# Pairing a minibinder strand with a carboxylesterase

The starting design is a 63-residue minibinder that lays its first strand alongside a strand of its target, pimeloyl-ACP methyl ester carboxylesterase from Actinomycetes.

Target sequence: MGHHPEPEATPLILLHGWPGAVTDFLDVIGPLTDPRSHGGDPDDAFHLVIPSLPGFGFSIPLAGPGMGTERMAGLFVELMSRLGYERYGVQGYDTGSWVAPEMAEQAPENVVGLHLNAMITFPYGEEEEKALEGADRRRWESMRDFNDGYLQCNGKRPQTVAYGLTDSPVGQLAWMVEKFKELTMPEEGLPEDSLDRDRMLTCVSVYWLTGTAGSAAQIYYENISANDWSGAGDGGEGEADSRSEGPGGWPTERGTVPTGVLLSAHDVTVRPWAERDHEIVRWTELGEGGHFLSLEKPDLLVGDIRAFFRDLR

Starting binder: LDPDDDVIVVLVISATAPNKLQVVQRFADMDDPDPDNDLVIVYDIDHDTGDVDVEVMTAGSLR

The two are predicted to dock like this:
Amino acid sequence: MGHHPEPEATPLILLHGWPGAVTDFLDVIGPLTDPRSHGGDPDDAFHLVIPSLPGFGFSIPLAGPGMGTERMAGLFVELMSRLGYERYGVQGYDTGSWVAPEMAEQAPENVVGLHLNAMITFPYGEEEEKALEGADRRRWESMRDFNDGYLQCNGKRPQTVAYGLTDSPVGQLAWMVEKFKELTMPEEGLPEDSLDRDRMLTCVSVYWLTGTAGSAAQIYYENISANDWSGAGDGGEGEADSRSEGPGGWPTERGTVPTGVLLSAHDVTVRPWAERDHEIVRWTELGEGGHFLSLEKPDLLVGDIRAFFRDLR
Amino acid sequence: LDPDDDVIVVLVISATAPNKLQVVQRFADMDDPDPDNDLVIVYDIDHDTGDVDVEVMTAGSLR
């Protein structure tokens, strides 16, 4: 009898966003690691790595300033190396959708594919905005009309807000649940109509009990204030002034690692702008769900992850 | 703790033992890694039984 190693499961790192936590992925762990027990094909199994992002949840304290997208990605590339994974996938949403492509840029020989949801895109200039039609125009208009008060606070004055959030459990709850509701489907009704109540409260409790309101905002501050986002481009101040502020920074080169994008009904990702910046080999649009897809529609997220990585094996 | 150390807490679930959960707590300088001397705390949790094993090991032994 020849040696038959354990199933050759692809290592997959899952990167949460804000105001998320590792608990966002609880409903996908079983289906992704043990598909047989969840009605799936055993050949689609993954080894999962689910970090709390630096400054979030249990990954505290931050060692110092400068924990932005580039540094986070470097830590996760090193983490995967220390776990003994030389070839792996990266999945991310929101903050994780900024960190994941940066991991691929830093470690292109190790990252076999990127799967992204809740991806935020920006125009490079006014002509790109004018060229939008149909659903892409509606998504961009929805993005521009979005209630971004939290982004401005996190990006510019995170510490000031953090004092209040750290002193008030109901303040922390309201701060996070507003985003859970505003970024999920259905738009009408209570937050519990979109997300499981216990999952929301668990996530809020992680922030409250760890005291991470301020440190979790650090990546926004590093990417927005430290980069002087409004003036970053080579195309001059006028072109940079027309670009919407984004917490992920300016991409400098188009990514080369195969990328799959999953777009929920609530998401505002603009396809031509995503294709401008990434080597997109799979694009899936859903008629349901929102920003927190692992909580809202875990089966749809799992299914798209499986389909994307199956083609890369 | 060294004040320059980054703390990363990670859930690790293997497809070969999906009923077990590793929680890895690191107290190491990720900018200057030393896998032979960097220490980690590993919590092996069997969530079917609730058994918890705790191990302190070097980062290079984490595989």

Binder Val9, Leu11 and Ile13 form backbone hydrogen bonds with target Ser52, Ile50 and Leu48, respectively. Between them, binder Val10 and Val12 meet Leu79 and Leu83 on a target helix, while aspartates in the binder's loops pair with target Arg71 and Arg82.

All structures here are predictions, and the binding outcomes are computed from them, not measured. Each variant is compared with the template, the best design up to that point, and all mutations are in the binder.

## 1. Ala28→Val and Asp31→Phe

This variant is predicted to bind more weakly. Ala28, on the second strand, only grazes target Arg82, while loop residue Asp31 forms a salt bridge with target Arg71. Phenylalanine cannot keep that bridge, but without a reliable pose the cause remains uncertain.

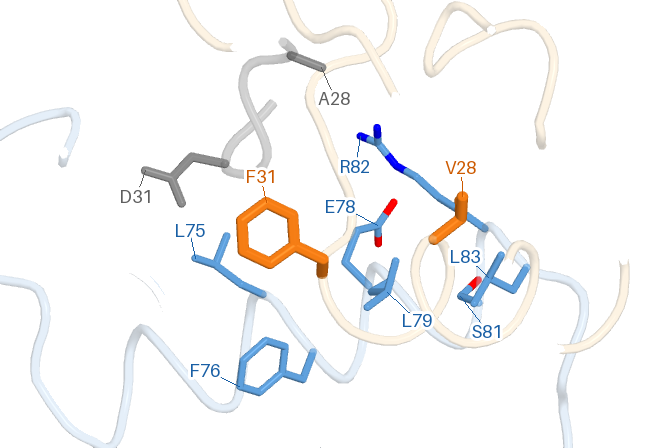
Ala28→Val and Asp31→Phe laid onto the template pose near target Leu75, Glu78 and Arg82, with old side chains gray, new ones orange and target residues blue. Here and below, any dashes link polar atoms that lie close in one sampled model; the text counts only contacts that most of the models share.

## 2. Ala15→Asp and Met30→Ser

Predicted binding is far weaker, and the variant cannot be placed with confidence. In the template, Ala15 hydrogen-bonds through its backbone to target His47, and Met30 rests against target Leu75 and Glu78. Serine probably gives up that packing, and aspartate may be costly to shield from water.

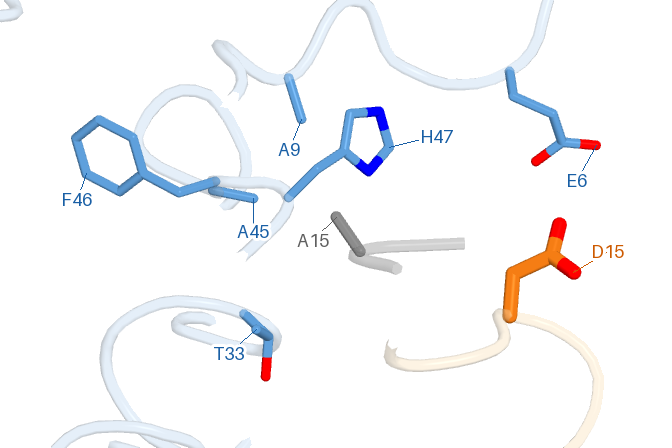
Ala15→Asp laid onto the template pose near target Thr33, Phe46 and His47.

## 3. Ile8→Met and Ile13→Val

Predicted binding is essentially unchanged, and the template stays. Methionine trades Ile8's contact with target Pro54 for target Phe76 and Leu79. Val13 preserves both the strand pairing and the packing against target Ile29 and Thr33. Both positions seem to tolerate a conservative hydrophobic exchange.

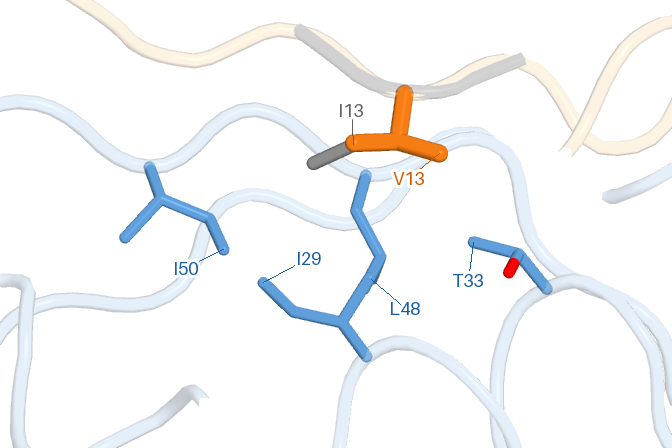
Ile13→Val beside target Ile29, Thr33, Leu48 and Ile50.

## 4. Asp5→Asn and Ala15→Glu

By the model, this variant is far less likely to bind. Loop residue Asp5 merely brushes target Ala63, so suspicion falls on the large, charged glutamate in the binding strand. No dependable pose is available to test that inference.

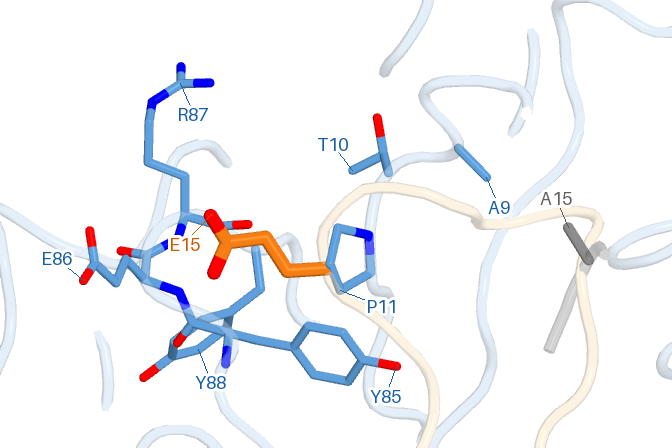
Ala15→Glu laid onto the template pose, with target Pro11, Tyr85 and Arg87 drawn.

## 5. Pro18→His and Pro33→Tyr

The pair weakens predicted binding and leaves the pose uncertain. Pro18 lies against target Thr33 and Asp34, whereas Pro33 scarcely reaches target Glu78 and Arg82. Proline restricts the backbone, so these replacements may loosen the binder's loops.

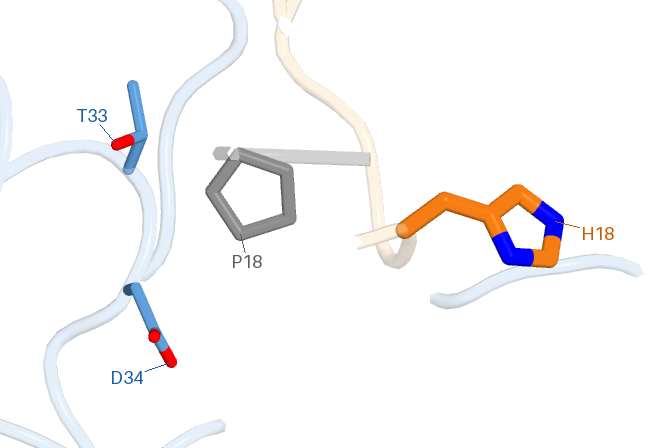
Pro18→His laid onto the template pose beside target Thr33 and Asp34.

## 6. Asp5→Asn and Pro18→Val

The model finds this variant less likely to bind and offers no trustworthy placement. Valine is nonpolar but lacks the ring that sits against target Thr33 and Asp34. A preference for proline would fit variant 5 too, although neither variant isolates position 18.

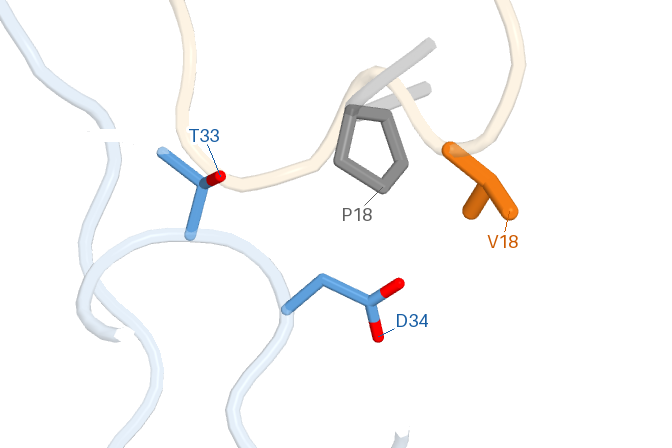
Pro18→Val laid onto the template pose beside target Thr33 and Asp34.

## 7. Asp6→Glu and Asp29→Asn

This variant is predicted to bind more tightly and becomes the template. Where Asp6 pairs with target Arg71, the longer Glu6 hydrogen-bonds to the backbone of target Ala63 and lies against target Ala63, Met67 and Leu75. Asn29 removes a charge and comes just within reach of target Arg82. Binder Ile8 also gains contact with target Leu75, while Asp31 loses its salt bridge. The added packing may outweigh the lost ion pairs.

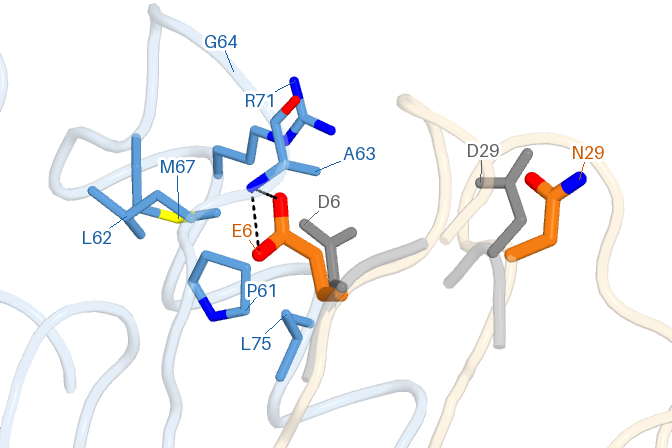
Asp6→Glu and Asp29→Asn, with target Ala63, Met67, Arg71 and Leu75.

## 8. Ile8→Gly and Ala15→Gly

Predicted binding falls sharply, with no reliable pose. Glycine removes the side chain with which Ile8 meets target Pro54 and Leu75. Its flexibility may also destabilize the binding strand near both ends.

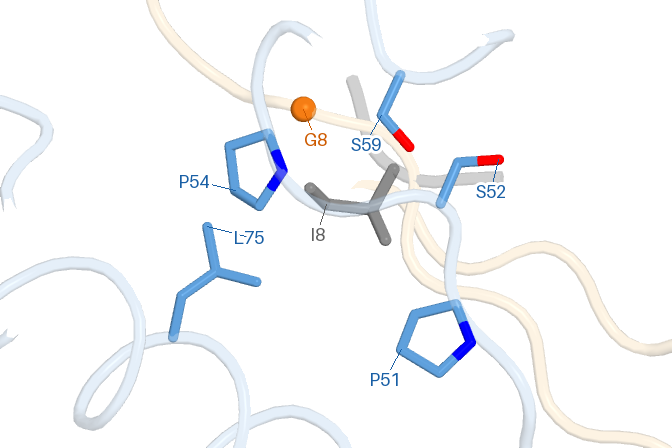
Ile8→Gly laid onto the template pose near target Pro54 and Leu75.

## 9. Val10→Arg and Ala15→Leu

This variant is far less likely to bind, by the model, and its placement is unresolved. Val10 occupies a nonpolar site between target Pro51 and Leu79, probably a poor home for arginine's charge. Leucine may also crowd position 15 near target His47.

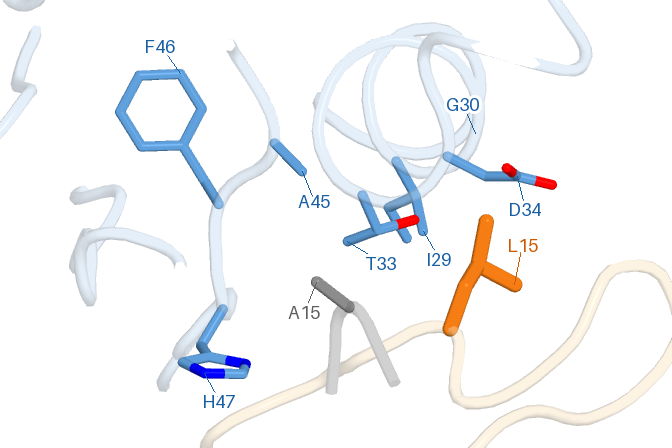
Ala15→Leu laid onto the template pose near target Thr33, Asp34 and His47.

## 10. Glu6→Ile and Ile13→Val

Weaker binding is predicted. Val13 again keeps its contacts, but of Glu6's target partners Ile6 retains only Leu75, losing Met67 and the hydrogen bond to Ala63. Position 6 is thus the likelier cause. Added packing by binder Leu11 and Met30 and a restored Asp31 salt bridge apparently do not compensate.

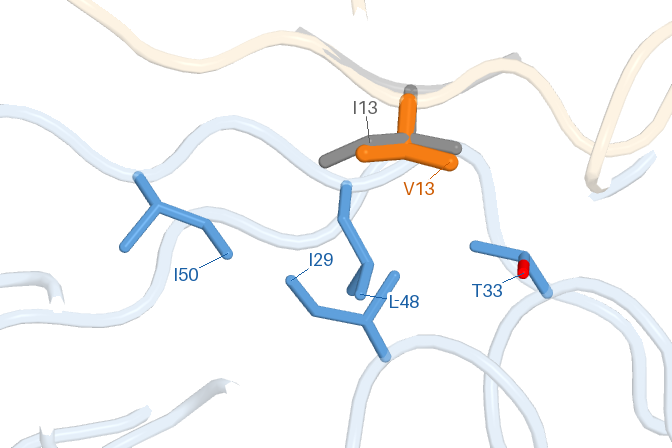
Ile13→Val among target Ile29, Thr33, Leu48 and Ile50.

## 11. Leu1→Phe, Asp4→Gly and Val9→Pro

The variant is predicted to bind far more tightly, and all three mutations enter the template. Neither Phe1 nor Gly4 contacts the target steadily. Pro9 sits against target Phe58 and Ser59 but gives up Val9's hydrogen bonds to target Ser52 and Ser59.

The pose shifts, bringing Val10 against target Val49 and Ile50, and Ser14 against target His47, while binder Glu6 and Val7 lose contacts. These exchanges do not clearly explain so large a gain, and no single mutation can be credited.

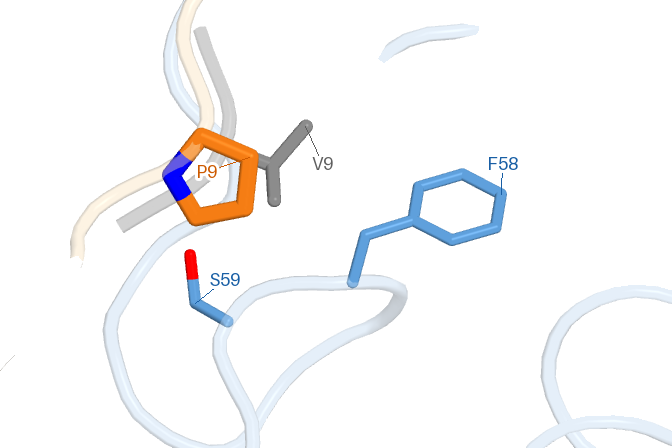
Val9→Pro beside target Phe58 and Ser59.

## 12. Val10→Glu and Asn19→Leu

Modelled binding is much weaker, and the binder adopts a different pose. Glu10 finds no steady partner, consistent with a charge being excluded from valine's hydrophobic site. Loop residue Asn19 makes backbone hydrogen bonds with target Asp34 and Ser37 in the template, whereas Leu19 lands against target Pro54.

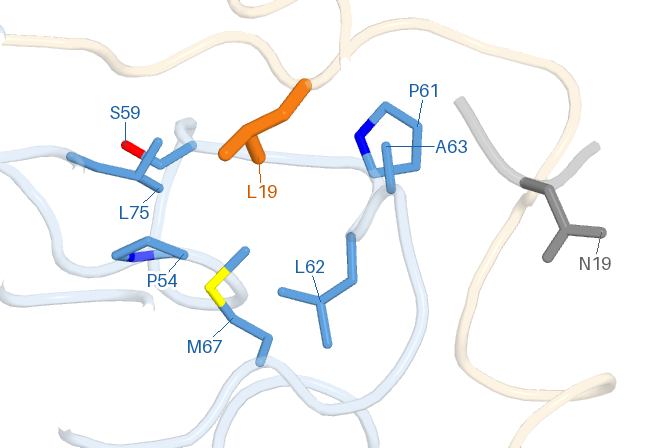
Asn19→Leu, with the template binder laid onto the new pose near target Pro54, Ser59 and Leu75.

## 13. Ala15→Val and Ala17→Arg

These mutations make binding far less likely, by the model. Ala15 now rests against target Asp34, and valine extends that contact to target Thr33, while Arg17 only skims target Pro5. Binder Asn19 loses its hydrogen bonds, suggesting that bulk at the strand's end displaces the following loop.

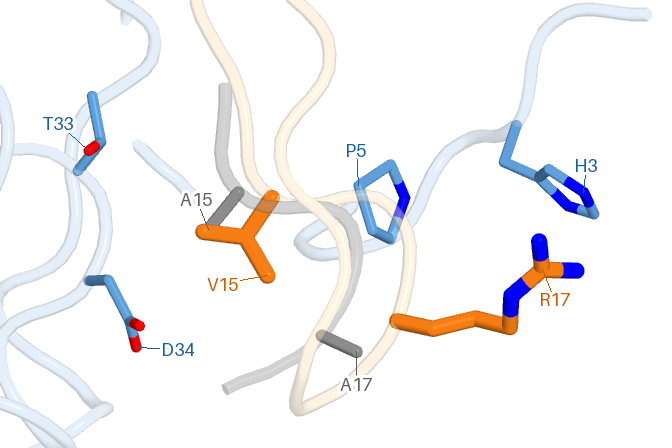
Ala15→Val and Ala17→Arg near target Pro5, Thr33 and Asp34.

## 14. Val10→Leu and Asn19→His

This variant is predicted to bind more weakly. His19 keeps the backbone hydrogen bonds and adds a bond to target Ser37. Leu10 retains target Pro51 and Leu79 but exchanges target Val49 and Ile50 for Leu83, and binder Asp38 loses its salt bridge to target Arg82. Leucine may fit less snugly than valine, though the contact changes are mixed.

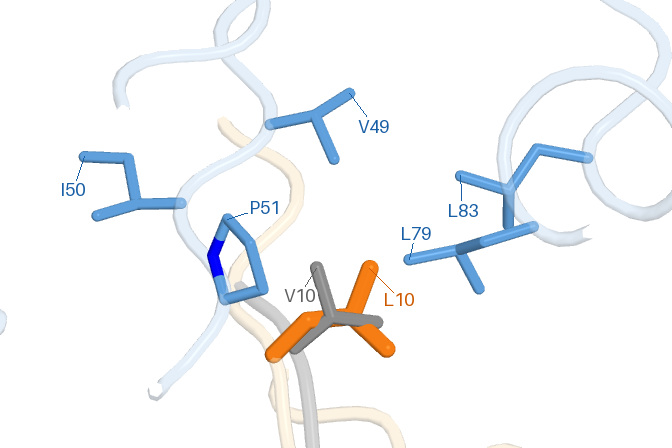
Val10→Leu among target Val49, Ile50, Pro51, Leu79 and Leu83.

## 15. Pro9→Val and Ser14→Arg

Predicted binding tightens, and this variant becomes the template. Valine restores the backbone NH that proline lacks, and the hydrogen bonds to target Ser52 and Ser59 return. Arg14 lies against target His47, as serine does. Binder Glu6 regains its bond to target Ala63, and Met30 gains contacts with target Leu75 and Arg82. Fuller strand pairing plausibly helps, and the gain in variant 11 may not have depended on proline.

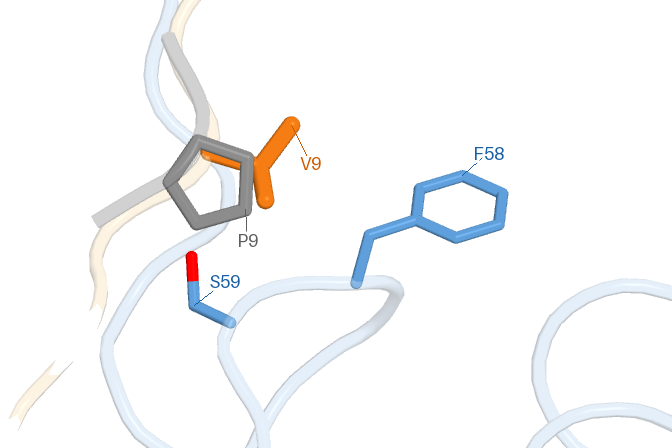
Pro9→Val beside target Phe58 and Ser59.

## 16. Arg14→Asn and Asn19→Ser

The model predicts far weaker binding. Asn14 hardly reaches target His47, and Ser19 loses the bonds to target Asp34 and Ser37. The pose shifts and Ala15 leaves target Asp34, suggesting that this end of the strand is less securely anchored.

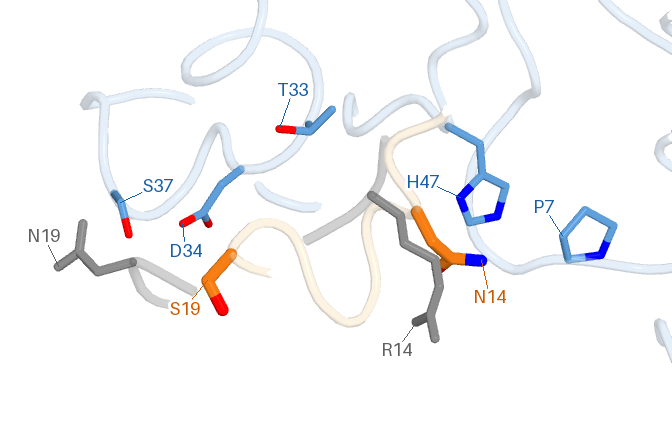
Arg14→Asn and Asn19→Ser near target Asp34, Ser37 and His47.

## What the target asks of a binder

The best design overall is variant 15, predicted to bind far more tightly than the start, with a confidently modelled interface. It carries Leu1→Phe, Asp4→Gly, Asp6→Glu, Ser14→Arg and Asp29→Asn.

Final binder: FDPGDEVIVVLVIRATAPNKLQVVQRFANMDDPDPDNDLVIVYDIDHDTGDVDVEVMTAGSLR

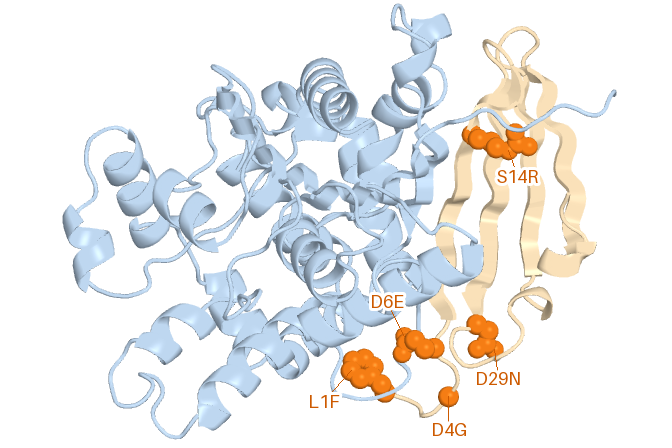
The final complex, with the target pale blue, the binder pale orange and side chains that differ from the start as orange spheres.

The predictions favor a binder strand whose backbone at positions 9, 11 and 13 pairs with target Ser52, Ile50 and Leu48. Hydrophobic side chains at 8, 10, 12 and 13 cover the neighboring target helices, with compact valine preferred at 10 and some latitude at 8 and 13. Binder Met30 adds flexible, nonpolar packing along the helix bearing target Leu75 and Leu79.

At one end of the strand, the predictions favor glutamate at 6, long enough to reach the backbone of target Ala63. At the other, they favor Arg14 against target His47, a small alanine at 15, proline at 18, and Asn19 bonded to target Asp34 and Ser37.

They disfavor charge or extra bulk at 10, glycine within the strand, and changes that detach the loop at 19. Every variant replacing Ala15 is predicted to bind far more weakly. Because mutations always come in combination here, each single-position preference remains an inference.